A loop phenylalanine is the landmark of this site on the DUF4431 domain-containing protein from Alphaproteobacteria. It follows a pair of aspartates, in a surface made mostly of loops, with a methionine, a threonine, a histidine and a strand tryptophan nearby.

Target sequence: MKTYALLCMAAAALTCAQSAQAVCYDVSKQEPSQLSGHLSHHIFAGPPNFEDVQKGDTPEPGYILKLDQPICITGDDFADPQHMFDEVQLVPNETTGKEMSRLRDTDVFVEVVNPMAAMTGHHHRPLLAWVKAISSGRDITESYGTAATTIEAFYTALHSGDGRLASTFVVPEKTRKGPFSPQALTGFYGSLSEPITLVDVHRTGDSRFAVRYRFRNGKQACDGSATITTVKRDGRDFMQAIRAQNGC

The starting design is a helical minibinder of 90 residues: MSEEDKKELKRLVKQVMQFYEDLGLGRKGWKEAAKDIFAIIKEFAKTKSKEEMNELIEEVYKELEKEDLQTAFVYDRAAYEYKLERRANR

In silico complex, binder last:
Amino acid sequence: MKTYALLCMAAAALTCAQSAQAVCYDVSKQEPSQLSGHLSHHIFAGPPNFEDVQKGDTPEPGYILKLDQPICITGDDFADPQHMFDEVQLVPNETTGKEMSRLRDTDVFVEVVNPMAAMTGHHHRPLLAWVKAISSGRDITESYGTAATTIEAFYTALHSGDGRLASTFVVPEKTRKGPFSPQALTGFYGSLSEPITLVDVHRTGDSRFAVRYRFRNGKQACDGSATITTVKRDGRDFMQAIRAQNGC
Amino acid sequence: MSEEDKKELKRLVKQVMQFYEDLGLGRKGWKEAAKDIFAIIKEFAKTKSKEEMNELIEEVYKELEKEDLQTAFVYDRAAYEYKLERRANR
């Protein structure tokens, strides 16, 4: 009776592990290029001493994005890939300042450039990036469509090692045998020493996307990229083709 | 604050960044670049009041930020470490 209850608790812990998955971005490869979360605006103590506005330091406004889940970063000497964090600092560019001000204290989606591992006088969180575009979080599906959501769901299933679920997002004619079968997907992606993580998705055409992902297979770190073609069948999006651009 | 000091500090910072770029290190050289820039800032500080040095640091940052974001970022890291050390020694 008690041993059976412990096994049920262990199964629940595995489910919780899926929700705690981390993404480690490589800033030297311009990652991340997209983020979502809750946008807030803060006044920090700025120059000359970055200590206290009441002691004469200039008030310095800054935008903070509270991420939906923690991330890590790598790719330069300032990045500590063992440090997980869930707040990033965002800097408006010449064209996004008004929209960022309007959307503060809301959930947002941002496209970013120049990600840098930062903790400086002027930069108050472990990741700094400039905002190229910002939209309300409700507009993400309108911007990318349900095909991008299908791609994200596919890679989320692979991250969990669930080849059966992942195969449901691929056109049926490719899932009976070969690399997109439930068994093949579970066998490969379920055995990775670090699970596959989707790090970027961009639309490049009506039914075409570019993706970047990362995993570790034993001692080999793999930074992969692929092009993906989607098709809509019976009102549902499917992945029709995946073409890896490198040996990952 | 002297225009000569501003030009010279900025020149030395750019020279440090160029040195590590010439080695092909890119971002992997940023920690060592920041250490070199920190030492340069300390040399300038030897002949300046706290207020003079604060003004010099900020004016150079503003110019670098307009010219090269990556140089400005590495410089800002070094300048902040200098201010933390100065704060700890008061």

All structures here are modelled, and every effect on binding is a computed estimate that no experiment has tested.

The binder's helix 4 runs from target W130 across the M116–H122 loop to the P48–E51 loop. Helix 2 faces target D76, D77 and F78, while helix 3 meets target P47, P48 and H122. Each design is made from, and compared with, the best so far, called the reference.

## Design 1

N54->D + F73->L + R87->K gives a large predicted loss. In the reference, binder N54 on helix 3 touches target P48, F73 on helix 4 nestles among target F78, M116, A117, A118 and T120, and R87 pairs with target E51 and bonds to the N49 backbone. The variant cannot be placed reliably. A smaller side chain at 73 may underfill the central patch, but the mutations cannot be judged separately.

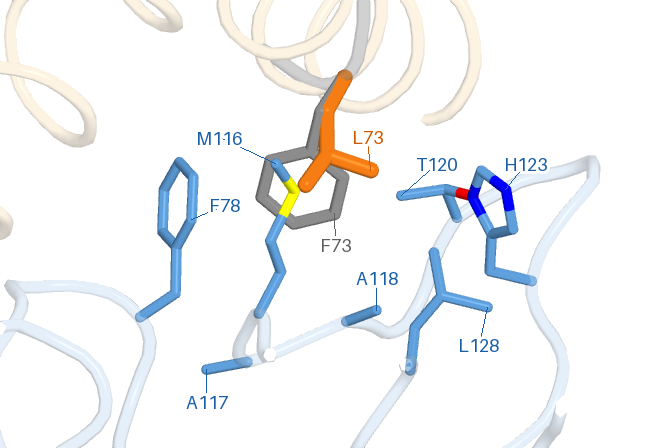
F73->L laid onto the reference pose, with the old side chain gray, the new one orange and target residues, including F78, M116 and T120, blue. Here and below, any dashes link polar atoms that lie close in one sampled model; the text follows the consensus of the predictions, so the two can differ.

## Design 2

With Q70->L, the binder is predicted to bind far more tightly. The glutamine on helix 4 lies against target M116, and leucine keeps that contact while reaching target N114. Binder W30 also picks up target M116, although binder Y80 leaves target F50. A nonpolar side chain probably suits the methionine's surroundings better than an amide that must shed water. This design becomes the reference.

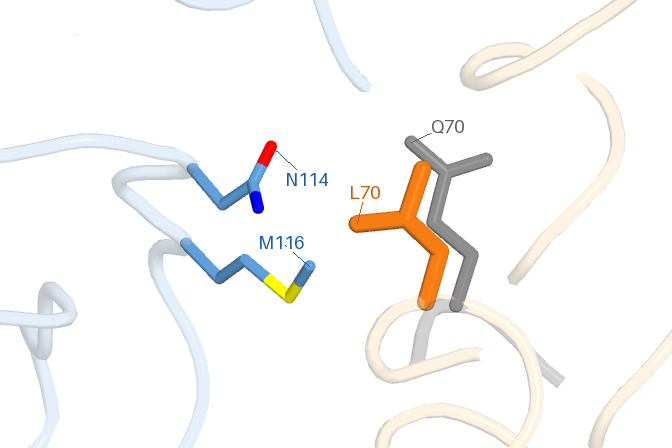
Q70->L beside target N114 and M116.

## Design 3

R27->Y + D76->L + R77->Q underperforms badly in silico. Binder R27, on helix 2, forms a salt bridge with target D76. On helix 4, the binder's own D76 hydrogen-bonds to target T120 and the H122 backbone, and binder R77 to the target M119 backbone. The replacements remove these charges, and no dependable binding mode emerges. Lost polar anchoring is a plausible cause, with each mutation's share unknown.

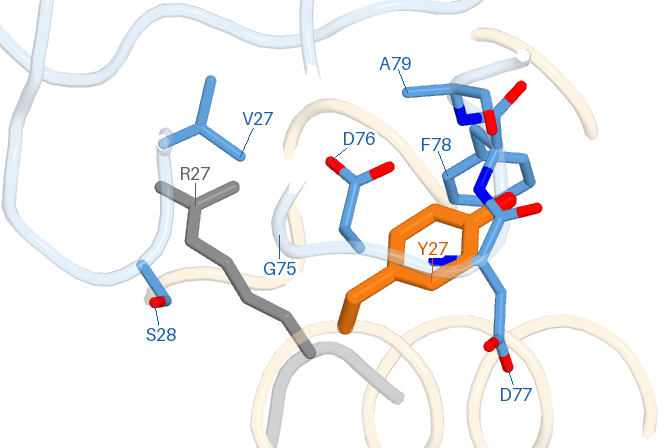
R27->Y laid onto the reference pose, near target V27, S28, D76 and F78.

## Design 4

The modelled interface deteriorates sharply with N54->D + F73->L + Y80->K. Binder Y80, on helix 4, normally rests on target T120 and G121. Swapping it for lysine while shrinking F73 strips aromatic surface from the helix, and binder D54 brings a charge to the position facing target P48. The variant's placement is uncertain. It shares N54->D + F73->L with design 1, which casts suspicion on that pair without isolating either.

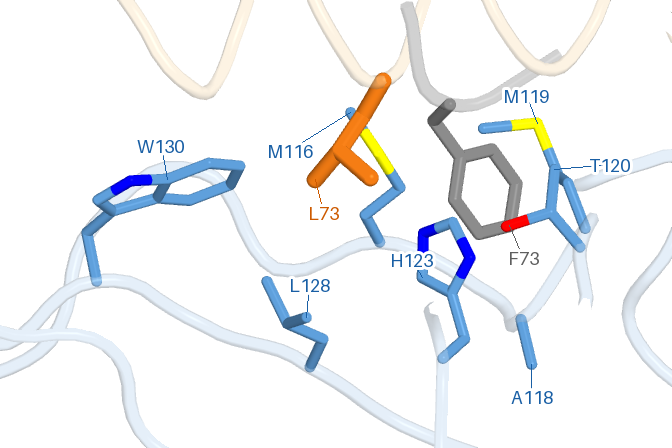
F73->L among target M116, A118, T120, L128 and W130.

## Design 5

K28->N + R77->Y + R87->H is predicted to bind much more weakly. Binder K28, on helix 2, only grazes target D77, whereas binder R77 engages target F78 and M119, and binder R87 engages target N49 and E51. Histidine is shorter than arginine and mostly neutral, and tyrosine lacks its flexible reach. The arginines therefore seem the likelier source of the loss, though there is no trustworthy model of the new contacts.

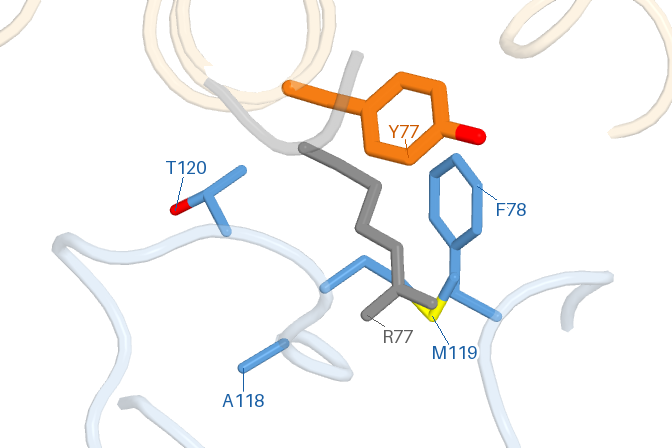
R77->Y with target F78, A118, M119 and T120.

## Design 6

R77->L alone brings a large predicted loss. The arginine lies along target F78 and donates a hydrogen bond to the backbone of target M119. Leucine could offer nonpolar contact but cannot make that bond, and the variant finds no convincing position on the target. This suggests that position 77 depends on length and a polar tip.

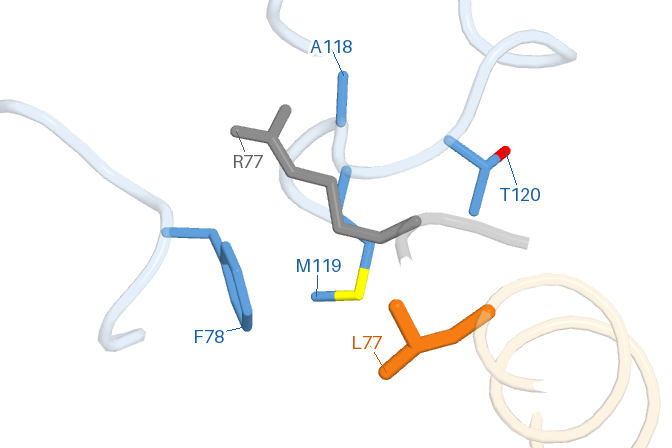
R77->L near target F78, A118, M119 and T120.

## Design 7

E32->K outperforms the reference in silico. Neither glutamate nor lysine at this helix 2 position makes a lasting contact with the target, so the contacts do not explain the gain. A more positive helix might complement target D76 and D77 at a distance, but that is conjecture. The reference now carries E32->K + Q70->L.

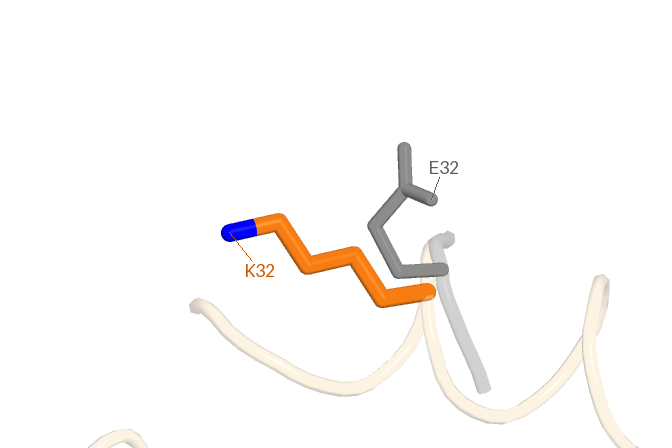
E32->K, with no target residue close enough to be drawn.

## Design 8

After K83->I, the modelled interface deteriorates markedly. The lysine, late in helix 4, bonds to the backbone of target P48 and leans on target F50. Isoleucine gives up both and touches target N49 instead. Elsewhere, binder R27 loses contact with target V27, S28 and M116, while binder R77 and Y80 gain contact with target M119 and F50, respectively. Isoleucine branches close to the backbone, which may fit poorly here and shift the binder.

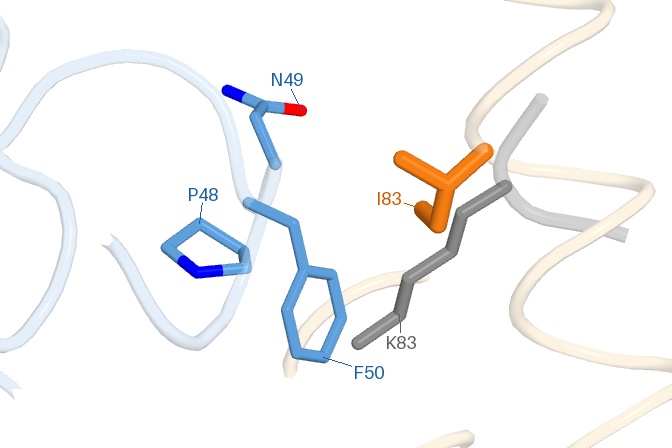
K83->I beside target P48, N49 and F50.

## Design 9

Y61->F is predicted to bind far more weakly. Binder Y61, on helix 3, sits against target H122, and removing just its hydroxyl leaves the complex without a reliable arrangement. The hydroxyl appears to matter, yet the reference shows no hydrogen bond from it to the target, so the contacts leave the size of the loss unexplained.

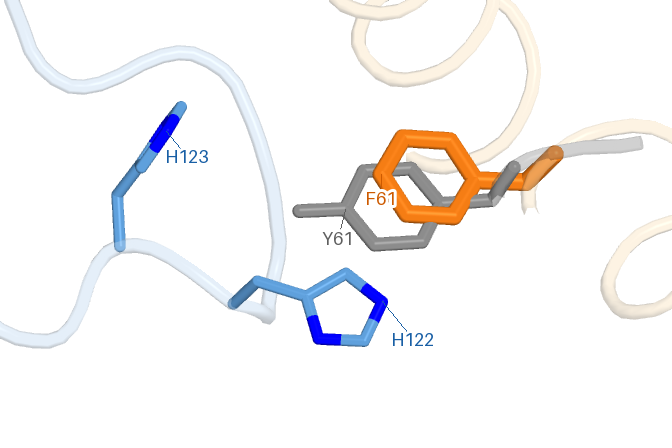
Y61->F next to target H122 and H123.

## Design 10

A34->K underperforms by a wide margin in silico. The alanine on helix 2 has no persistent target contact, while lysine reaches target F78. In exchange, binder R27 and W30 both lose target M116, and binder L70 loses target N114. The longer side chain seems to disturb neighboring packing that is worth more than the contact it adds.

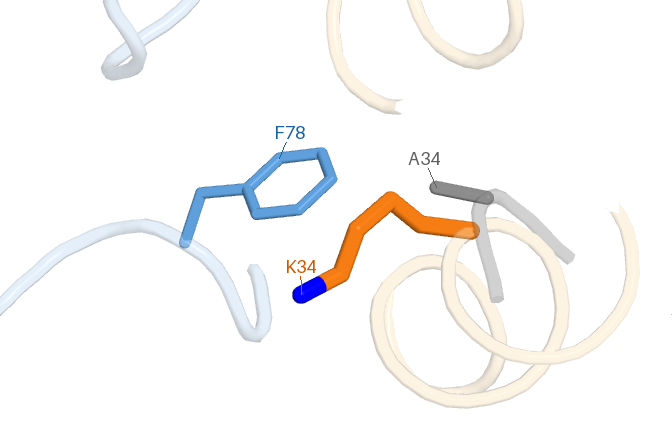
A34->K beside target F78.

## Design 11

K28->Y + K31->M + F73->V produces a large predicted loss. Binder K28 is peripheral, but K31 lies across target D77 and F78, where its charge suits the acidic loop. Binder F73 spans the patch from target F78 to L128, and valine is much smaller and less suited to a helix. Lost charge and lost bulk could both contribute, but the variant's pose is too uncertain to tell.

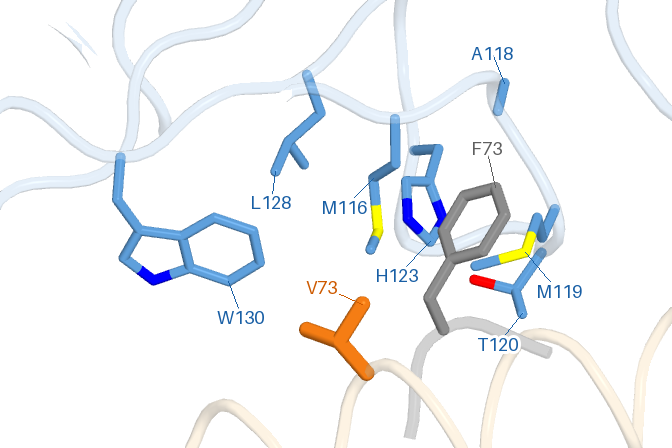
F73->V among target M116, A118, T120, L128 and W130.

## Design 12

The modelled interface improves with K50->Q + L69->P + K83->L. On helix 3, position 50 gives up a glancing contact with target N49. Binder P69 keeps the contact with target W130, near the start of helix 4, where proline is often tolerated. Binder L83 loses the bond to target P48 but, unlike isoleucine, stays on target F50.

Binder L70 and F73 now also reach target W130. Binder R27 loses packing against target S28 and D76 while keeping its salt bridge, and binder R77 leaves target F78. Closer packing around the tryptophan may account for the gain, though no single mutation can be credited. All three join the reference.

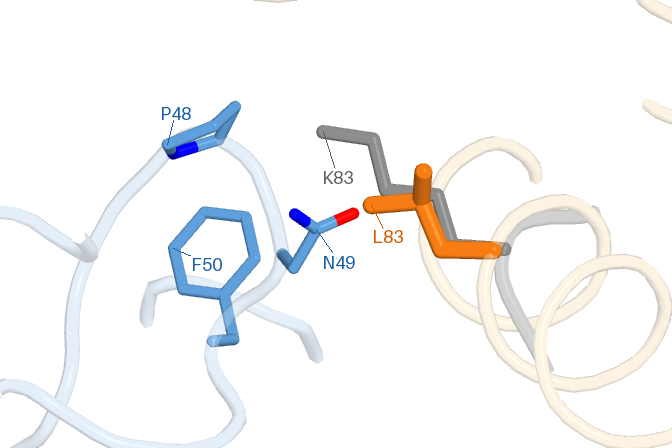
K83->L beside target P48, N49 and F50.

## Design 13

With L70->E, the binder is predicted to bind much more weakly. Leucine in this reference touches target N114 and W130, whereas glutamate touches only target M116. Binder F73 also loses target W130, although binder R77 regains target F78. A carboxylate is probably costly to bury on this largely nonpolar surface.

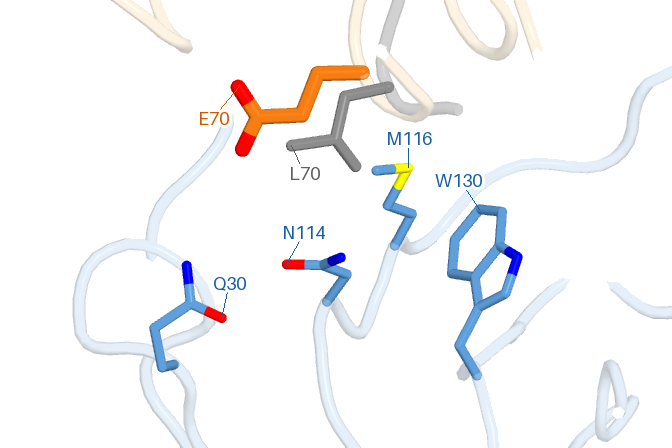
L70->E with target Q30, N114, M116 and W130.

## Design 14

R27->G + E58->V + R86->D strongly underperforms in silico. Glycine removes the side chain that pairs with target D76 and bonds to the target P115 backbone, and it may loosen helix 2. Valine cannot replace the hydrogen bond from binder E58, on helix 3, to target H122. Aspartate shortens and reverses the charge of binder R86, the helix 4 partner of target N49. No credible complex results, and any of these changes could be responsible.

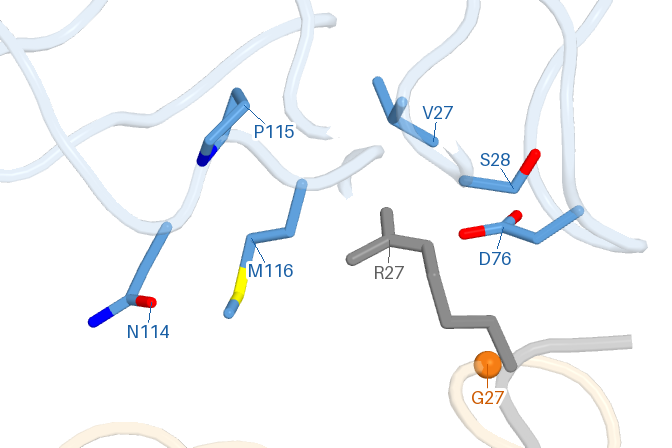
R27->G near target V27, S28, D76, P115 and M116.

## Design 15

For L70->F, the result is a large predicted loss. The ring contacts target M116 in place of N114 and W130. Binder F73 leaves target F78, and binder R27 loses target V27 and the salt bridge to target D76. New contacts, from binder R27 to target N114 and from binder W30 to target D76 and A118, do not compensate. Nonpolar character alone seems insufficient at position 70, where the ring may be too bulky.

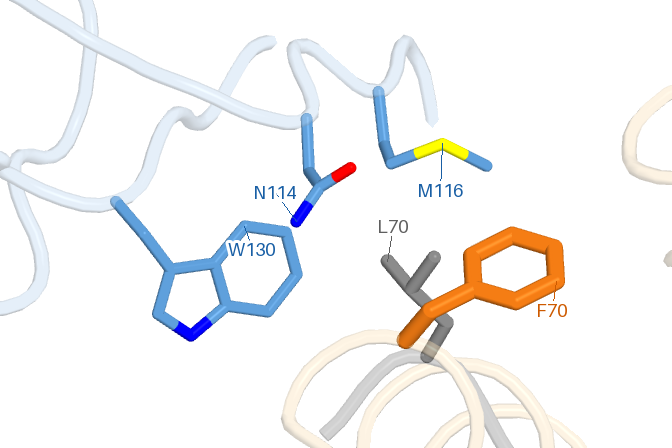
L70->F with target N114, M116 and W130.

## Design 16

Y80->Q makes the modelled interface deteriorate severely. The tyrosine covers target T120 and G121, where the glycine leaves the backbone accessible to a flat ring. With glutamine, the binder has no well-defined placement. A flexible polar side chain probably cannot supply that broad surface, a reading that also fits the lysine in design 4.

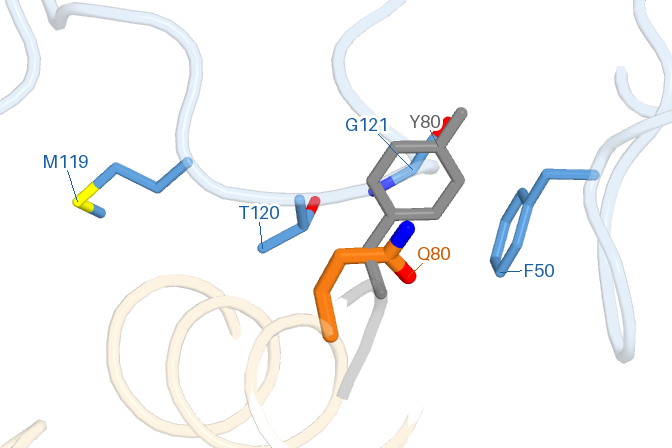
Y80->Q near target F50, M119, T120 and G121.

## What the target wants

Design 12 is the best overall, carrying E32->K + K50->Q + L69->P + Q70->L + K83->L. Its interface is modelled with confidence, and it is predicted to bind far more tightly than the starting design.

Final sequence: MSEEDKKELKRLVKQVMQFYEDLGLGRKGWKKAAKDIFAIIKEFAKTKSQEEMNELIEEVYKELEKEDPLTAFVYDRAAYEYLLERRANR

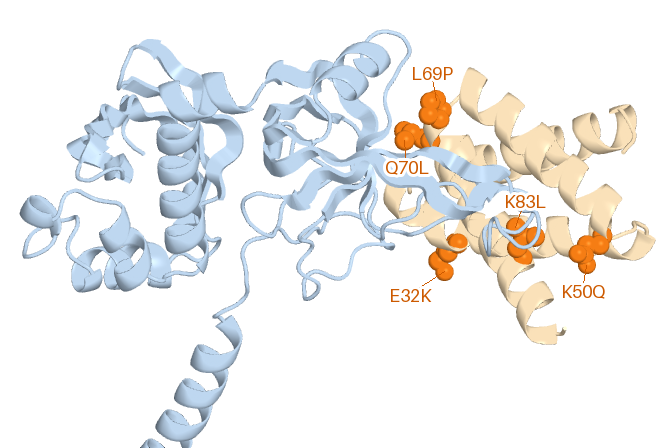
The whole final complex, with the target pale blue, the binder pale orange and side chains that differ from the start as orange spheres.

The predictions favor a closely fitted nonpolar face on helix 4. Binder F73 sits at its center among target F78, M116, L128 and W130, although its replacements appear only alongside other mutations. Single mutations support tyrosine at 80, over target T120 and G121, and leucine at 70, against target N114 and W130. Position 83 appears to need contact with target F50, which lysine and leucine both provide.

Around this face, the predictions favor keeping the polar anchors. The clearest cases are binder R77, at the target M119 backbone, and binder Y61, at target H122. Evidence from combined mutations also supports binder R27 at target D76, binder E58 and D76 at target H122, and binder R86 and R87 along target N49 and E51. Away from direct contact, lysine is preferred to glutamate at binder position 32.

In the binder, the models argue against a polar, charged or aromatic residue at 70, isoleucine at 83, lysine at 34, and removing the arginine at 77, the ring at 80 or the hydroxyl at 61. They favor added contact when the surrounding packing and polar anchors largely stay in place.